User: The target is the REDY-like protein HapK, from bacteria: MQTPPNLFILYTLKQGVSPQAFEDWVITTDQPAMRSLARVQSFRTYRAERLLMGEGAPGISYIEAFAIPDLEGFTAEDMAGETVQSIMGAFMGFADAPQFIVVSEIK
The starting binder is a nanobody, numbered sequentially along its chain: QVQLVESGGGLVQAGGSLRLSCAASGFIPGELTMAWYRQAPGKEREWVAAIELGINYTRYADSVKGRFTISRDNAKNTVYLQMNSLKPEDTAVYYCNVRVSGPGLRTKDYWGQGTQVTVSA

A model of the two together, with the target as the first chain:
């Protein structure tokens, strides 16, 4: 029984960023650090490969999905912490125009 | 208080080299991006190269990749742009930019006054 994701992050990379360099950072640094936080129950990062239908490329390059049931606690405590501040700083060096979208599942 | 001091522009023949410097002072330690932009007469300002100081990551516009190198002198808080194999189309005013990330994903840009690079055929 998995907690469903409730925070999605959609973005492209800044001009000139190597996708390989970003994805290496995701695997070696971003995911281990964010997954170490007790409030983060799951964290997954997806590369947008292509549109299933239509022409052109997707309007975004990556999608991240977090399961953080206690978002209020995360915002008040974890986001002020060294781990999230360090990761956010590095993330903002790679990412262009990220949107942090809180969602609820429709059942 | 943020201060940017650019230097190193000038006139050079095609195929030549120049090195630009941007000394930054008054910045709060943290999430800094230092970048170079350029603007040719009658054209929009375009990004050239950047270094993400917190993760020591460099990136380049396609038009300069392989010819230009951005680098950092940590001791002097100075960023350089080494420009090799210069072409007449590299002629522009080059601007140093510093972007500082603040709370809540807010950013603030600071700009230098620009230095002229002219590449003669």
């Amino acid at each position: 029984m998995q907690t469903p994701p409730n925070l999605f992050i959609l973005y492209t990379l800044k001009q000139g960023v190597s996708p390989q360099a970003f994805e290496d950072w995701v695997i070696t640094t971003d995911q281990p650090a964010m997954r170490s936080l007790a409030r983060v129950q799951s964290f997954r990062t997806y590369r947008a490969e292509r549109l299933l239908m239509g022409e052109g490329a997707p309007g975004i390059s990556y999608i991240e999905a977090f399961a953080i049931p206690d978002l209020e606690g995360f915002t008040a405590e974890d986001m002020a912490g060294e781990t999230v501040q360090s990761i956010m700083g590095a993330f903002m060096g790679f990412a262009d125009a990220p949107q942090f979208i809180v969602v609820s599942e429709i059942k | 208080q943020v201060q940017l001091v650019e230097s190193g522009g000038g006139l050079v023949q095609a195929g030549g080299s120049l090195r630009l410097s941007c000394a930054a002072s008054g910045f709060i330690p943290g999430e800094l991006t230092m970048a170079w932009y350029r603007q040719a007469p009658g054209k929009e300002r375009e990004w050239v190269a950047a270094i993400e100081l917190g993760i020591n990551y460099t990136r380049y516009a396609d038009s300069v990749k392989g010819r230009f190198t951005i680098s950092r002198d940590n001791a002097k808080n100075t960023v350089y742009l080494q420009m090799n194999s210069l072409k007449p189309e590299d002629t522009a005013v080059y601007y140093c930019n510093v972007r500082v990330s603040g709370p809540g994903l807010r950013t603030k840009d600071y700009w230098g006054q620009g230095t002229q690079v002219t590449v003669s055929a």
Where does it sit?

Reply: It spans the target's Lys14 to Ser18 loop and the helical surface around Gly89 to Phe94, reaching strand residue Phe100. The binder's CDR2 supplies most contacts, helped by CDR1, CDR3 and framework Trp47. All structures and binding effects here are computed from modelled interfaces, not measured.

User: The first round changes the binder's Gly54 to Val and Leu105 to Phe. How should this variant bind compared with the start?

Reply: More tightly, by prediction. In CDR2, Val54 meets target Gly89 and Ala90, where glycine had no steady contact. In CDR3, Phe105 trades leucine's partners, target Met92 and Phe100, for Met79, Gln85 and Met88. Added nonpolar surface at either position may help. This becomes the parent sequence, the best so far, on which further changes build.

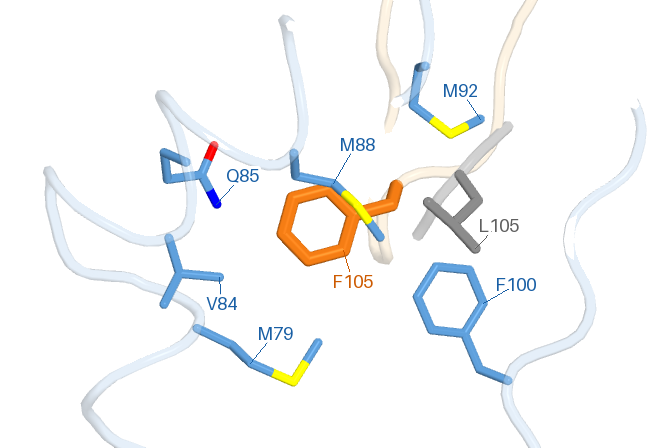
Leu105 to Phe near target Met79, Met88 and Met92, with the old side chain gray, the new one orange and target residues blue. Only one of the repeated predictions is pictured each time, with dashes for its possible hydrogen bonds; the text goes by what most predictions agree on, which may be fewer bonds.

User: Would Leu32 to Arg with Tyr57 to Arg likely compromise the hold?

Reply: Yes, severely: the model finds no reliable placement. Leu32, in CDR1, had no steady contact, but Tyr57 touched target Val17 and hydrogen-bonded to the Ser18 backbone. Arginine may replace that ring poorly.

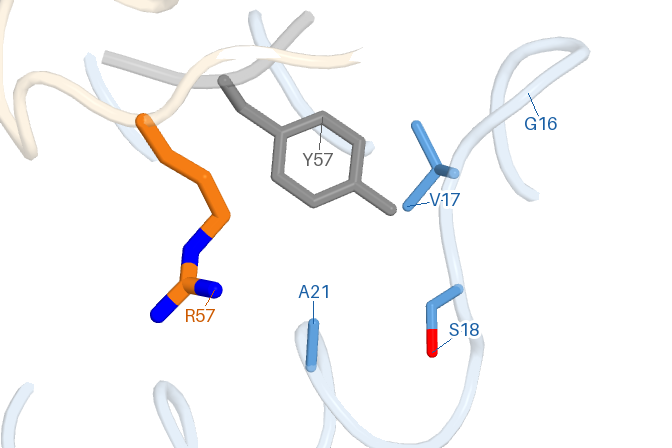
Tyr57 to Arg near target Val17 and Ser18.

User: What do Arg59 to Lys and Phe105 to Met do to affinity?

Reply: They lower predicted affinity sharply, leaving the docking uncertain. Arg59, in CDR2, lay against target Lys14 and Gly16 and hydrogen-bonded to the Gln15 backbone. Lysine keeps the charge without the flat guanidinium group, while methionine gives up the ring at 105.

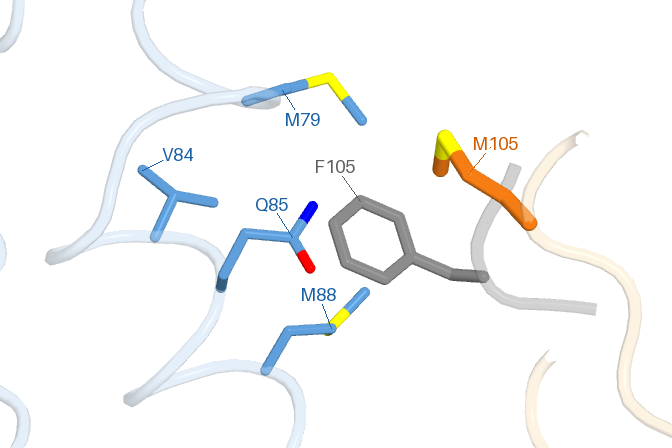
Phe105 to Met, overlaid on the parent pose, near target Met79 and Met88.

User: How do Ile55 to Trp and Arg59 to Glu look for binding?

Reply: Very poor in prediction, with no dependable pose. Ile55, in CDR2, nestled against target Ala90, Gly93 and Phe94, where tryptophan may be too bulky. Glutamate would complement target Lys14, but cannot donate arginine's hydrogen bond.

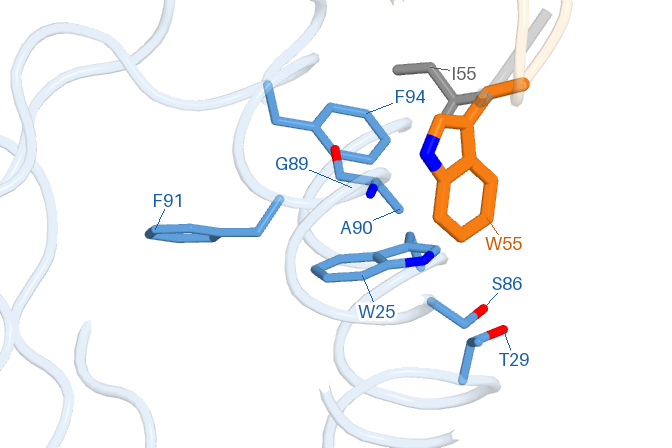
Ile55 to Trp, overlaid on the parent pose, near target Ala90 and Phe94.

User: True or false: with Leu32 to Lys, Glu52 to Ala and Ile55 to Tyr, it no longer binds as well as the parent sequence.

Reply: True; predicted binding is far weaker and the placement unresolved. Alanine removes CDR2's salt bridge from Glu52 to target Lys14, position 32 gains a charge, and 55 gains a ring. Their effects cannot be separated.

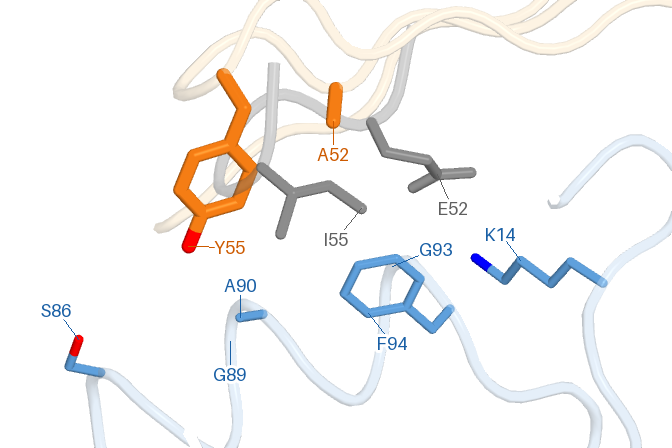
Ile55 to Tyr and Glu52 to Ala, overlaid on the parent pose, near target Lys14 and Phe94.

User: Are Ile55 to Phe and Tyr57 to Asn predicted to strengthen or weaken binding?

Reply: To weaken it greatly, with no trustworthy complex. Phenylalanine may crowd isoleucine's spot beside target Ala90, and asparagine offers target Val17 less surface than tyrosine did.

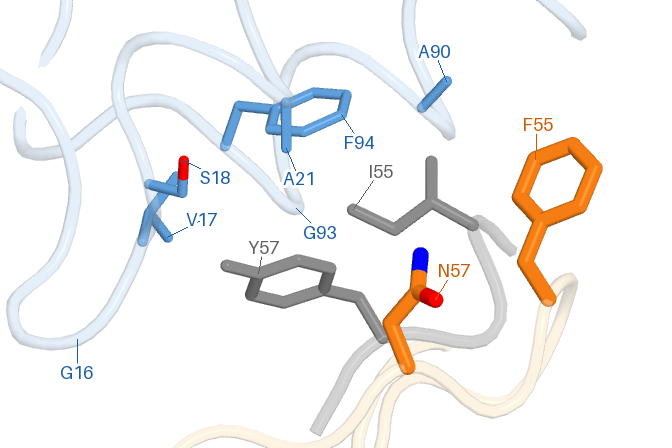
Ile55 to Phe and Tyr57 to Asn, overlaid on the parent pose, near target Val17 and Phe94.

User: Describe binding with Glu52 to Trp, Arg59 to Gln and Phe105 to Leu.

Reply: It is expected to be much weaker, with the geometry in doubt. The changes replace both charged neighbours of target Lys14 and remove the ring beside target Met79 and Met88.

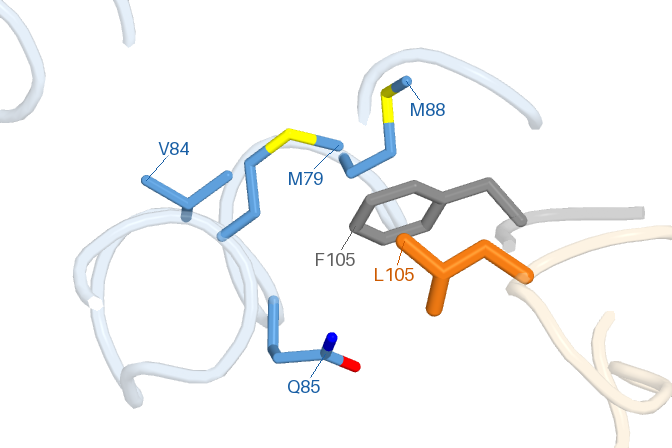
Phe105 to Leu, overlaid on the parent pose, near target Met79 and Met88.

User: Would Val54 to Gly, Ile55 to Leu and Phe105 to Tyr loosen the hold?

Reply: Probably by a lot; no convincing pose emerges. Glycine removes the side chain touching target Gly89 and Ala90, leucine shifts the branching at 55, and tyrosine adds a hydroxyl near the target's methionines. Any could matter.

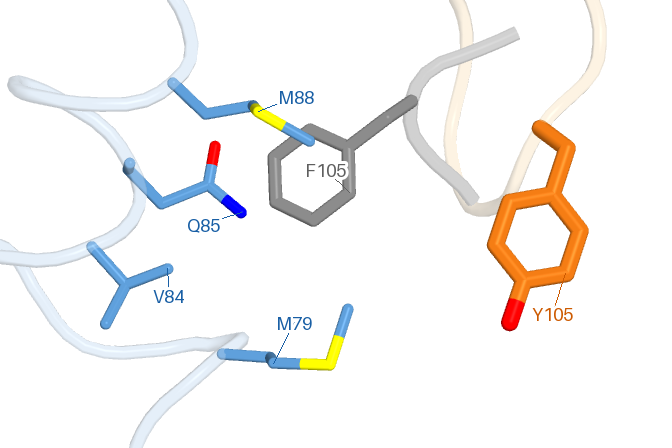
Phe105 to Tyr, overlaid on the parent pose, near target Met79 and Met88.

User: Tell me what Glu52 to Gln and Arg59 to Gln do to affinity.

Reply: Computed affinity falls steeply, and the binder has no clear placement. Neutralizing both removes the attraction and the repulsion at target Lys14, but glutamine may also be too short to reproduce Arg59's contacts along that loop.

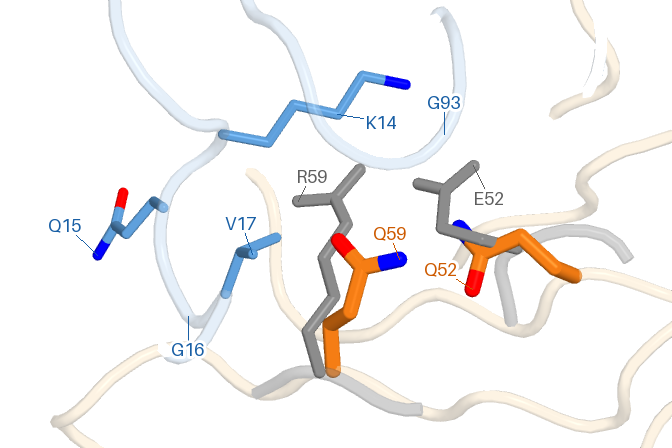
Arg59 to Gln and Glu52 to Gln, overlaid on the parent pose, near target Lys14 and Gln15.

User: How do Leu32 to Ile, Glu52 to Asn and Ser101 to Leu look?

Reply: Promising: predicted binding improves. Asn52 exchanges the salt bridge for hydrogen bonds to the target's Gly89 and Ala90 backbone, so that bridge is dispensable here. Ile32 meets target Gly89 and Met92, and CDR3's Leu101 meets Met88; neither predecessor made steady contact. Tyr57 also regains target Ala21 and Phe94, which it touched at the start. All three changes enter the parent sequence, with the credit undivided.

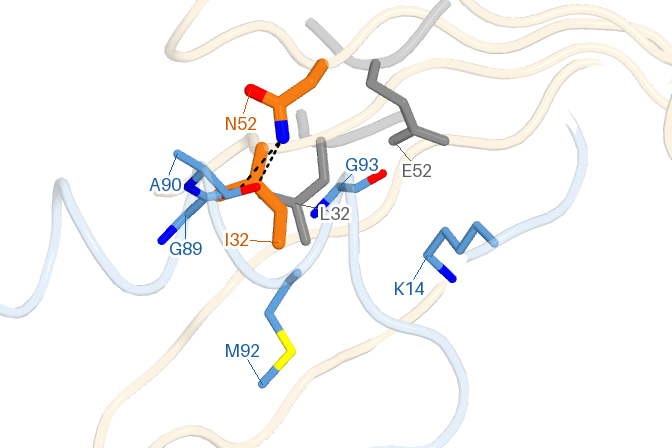
Glu52 to Asn and Leu32 to Ile near target Gly89, Ala90 and Met92.

User: True or false: Asn52 to Arg with Arg99 to Lys binds less well than the parent sequence.

Reply: True, much less well in the model, which cannot place it reliably. Long arginine may not fit where Asn52 bonded to the target helix. Lysine keeps CDR3's position 99 positive, as it was beside target Lys14.

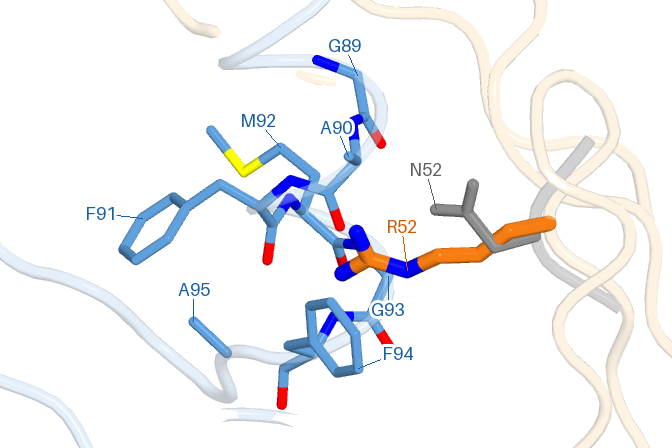
Asn52 to Arg, overlaid on the parent pose, near target Gly89, Ala90 and Gly93.

User: Should Ile55 to Arg and Arg59 to Thr strengthen or weaken binding?

Reply: The prediction is a large weakening, without a settled pose. A charge replaces the nonpolar contact with target Ala90 and Phe94, and threonine probably cannot reach the Gln15 backbone.

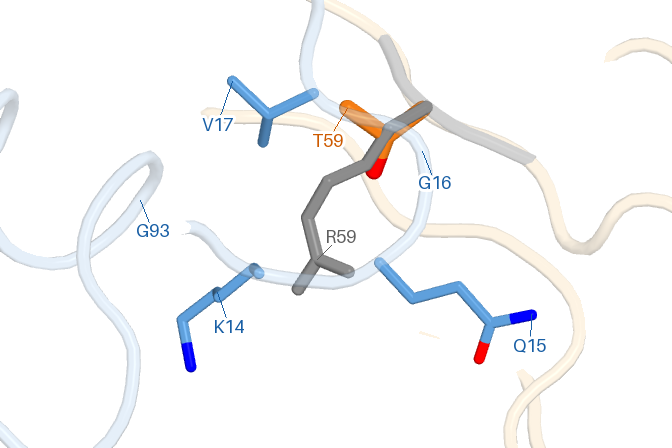
Arg59 to Thr, overlaid on the parent pose, near target Lys14, Gln15 and Gly16.

User: How does the variant with Ile55 to Pro and Phe105 to Leu compare?

Reply: It is predicted to bind far more weakly, in no definite orientation. Proline may distort CDR2, and leucine has less surface for target Met79, Val84, Met88 and Phe100, which Phe105 covers in the parent sequence.

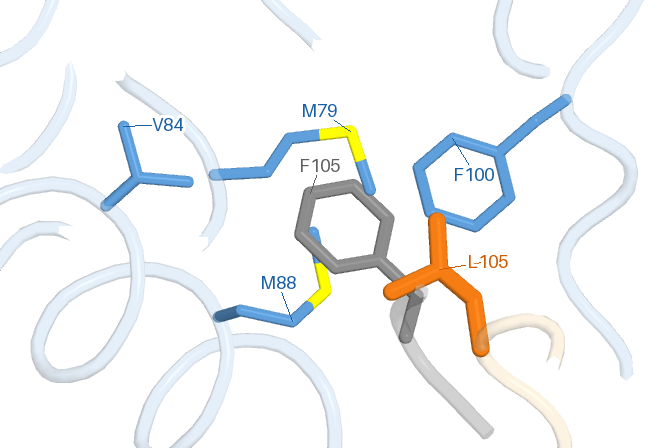
Phe105 to Leu, overlaid on the parent pose, near target Met79, Val84, Met88 and Phe100.

User: Would Val54 to Ser, Arg59 to Tyr and Phe105 to Leu compromise the hold?

Reply: Yes, heavily, by prediction. Ser54 adds a hydrogen bond to the target's Ala90 backbone, and Tyr59 bonds to Gly93 instead of Gln15. But Leu105 loses target Val84 and Phe100, and Asn52 loses its bond to Gly89. The new bonds apparently do not compensate.

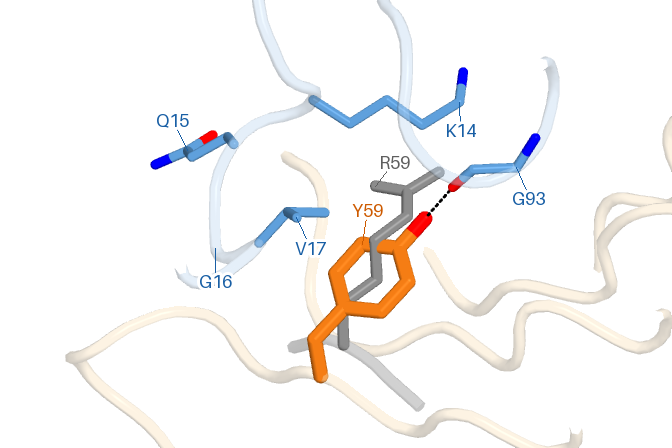
Arg59 to Tyr near target Lys14, Gln15 and Gly93.

User: What do Thr33 to Asn and Arg99 to Glu do to affinity?

Reply: They raise predicted affinity. In CDR1, Thr33 only grazed target Gly93, whereas Asn33 hydrogen-bonds to the Met92 backbone. Glu99 just brushes target Lys14 and Met92, so it may help mainly by removing a repulsion. Both changes join the parent sequence.

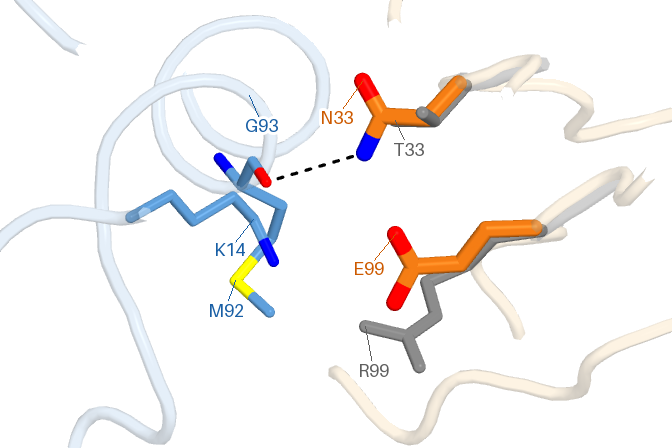
Thr33 to Asn and Arg99 to Glu near target Lys14, Met92 and Gly93.

User: How do Arg59 to Lys and Phe105 to Val look?

Reply: Poor; modelled binding deteriorates greatly. Lys59 lacks the bond to target Gln15, and Val105 loses target Val84 and Phe100. Asn33 also loses its backbone bond, while Asn52's moves from target Gly89 to Ala90. A new salt bridge from Glu99 to target Lys14 does not rescue it.

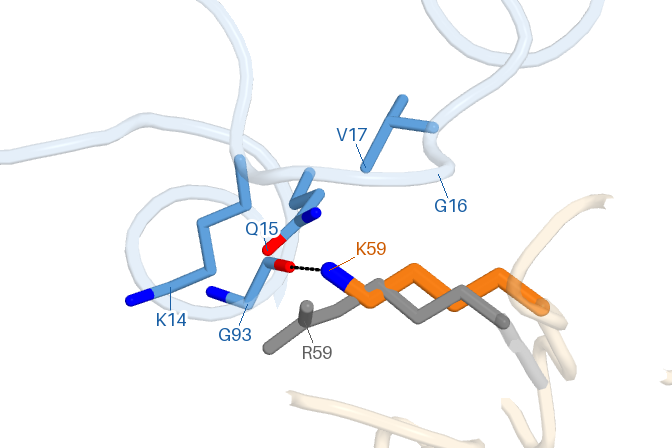
Arg59 to Lys near target Gln15, Gly16 and Val17.

User: True or false: Ile32 to Leu, Asn33 to Thr and Tyr57 to Arg leave binding below the parent sequence's.

Reply: True, far below in prediction. Leu32 keeps isoleucine's contacts, but Thr33 lacks the bond to target Met92. Arg57 only skims target Ala21 and Phe94, losing Val17 and the Ser18 bond, which suggests the tyrosine helps bridge the target's loop and helices.

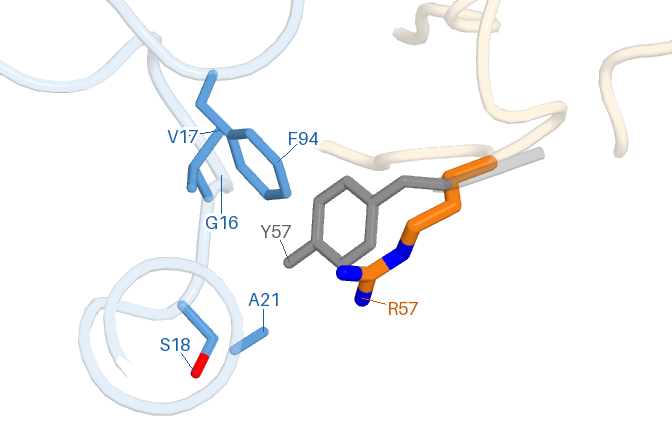
Tyr57 to Arg near target Val17, Ser18, Ala21 and Phe94.

User: Are Val54 to Trp and Tyr57 to Leu expected to strengthen or weaken binding?

Reply: They are expected to weaken it. Trp54 keeps target Gly89 but swaps Ala90 for Gln85 and Ser86. Leu57 retains only target Phe94 and has no hydroxyl to bond with Ser18.

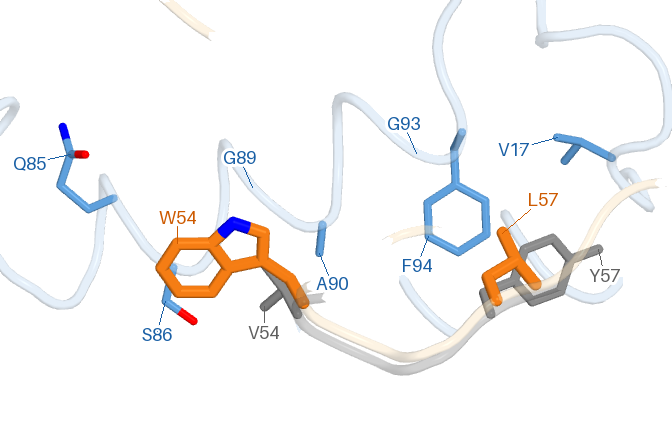
Tyr57 to Leu and Val54 to Trp near target Val17, Gly89 and Phe94.

User: Describe binding with Ile32 to Thr, Gly104 to Leu and Phe105 to Glu.

Reply: It is weaker in prediction. Thr32 loses target Met92 and scarcely reaches Gly89. In CDR3, Gly104 grazed target Met79, while leucine finds no steady partner. Glu105 keeps only Met79, plausibly because a charge suits this oily patch poorly.

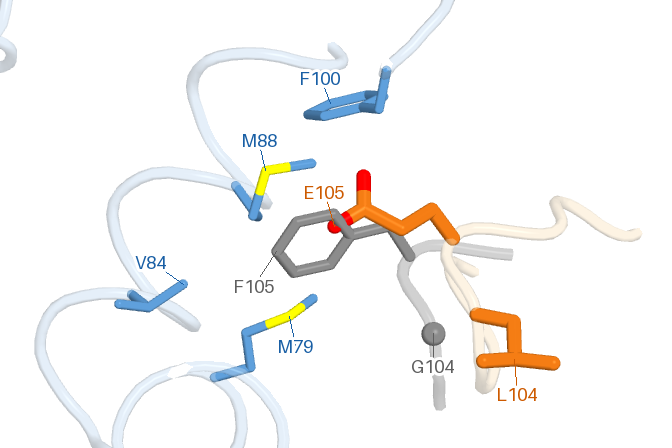
Phe105 to Glu and Gly104 to Leu near target Met79, Met88 and Phe100.

User: Which design is best overall?

Reply: The parent sequence carrying Ile32, Asn33, Asn52, Val54, Glu99, Leu101 and Phe105. It has a confidently modelled interface and is predicted to bind far better than the start: QVQLVESGGGLVQAGGSLRLSCAASGFIPGEINMAWYRQAPGKEREWVAAINLVINYTRYADSVKGRFTISRDNAKNTVYLQMNSLKPEDTAVYYCNVEVLGPGFRTKDYWGQGTQVTVSA

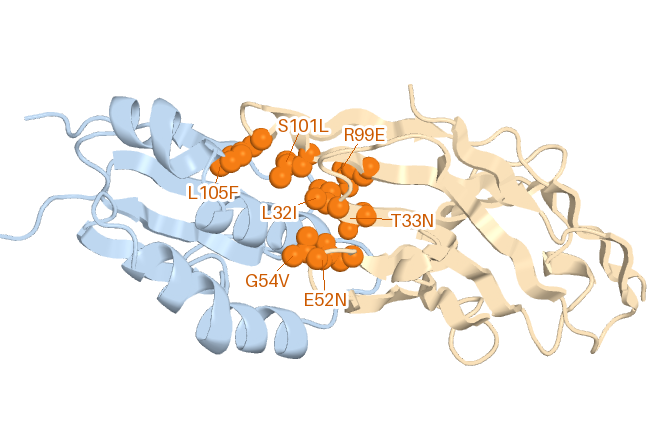
The final complex, with the target pale blue, the binder pale orange and side chains that differ from the start as orange spheres.

User: What does this target want from a binder?

Reply: Every round combines changes, so individual preferences are inferences. The predictions favor nonpolar cover for the target's helical face: binder Phe105 against Met79, Val84, Met88 and Phe100, Leu101 against Met88, and compact, branched Ile32, Val54 and Ile55 along Gly89 to Phe94. They favor short amides, Asn33 and Asn52, bonding to that helix's backbone.

At the target's loop, they favor binder Tyr57 and Arg59, each pairing surface contact with a backbone hydrogen bond, and glutamate over a positive residue at 99. They disfavor rings or charge at binder position 55, bulk at 52, smaller or more polar residues at 105, and giving up Tyr57 or Arg59, even for a salt bridge gained with target Lys14.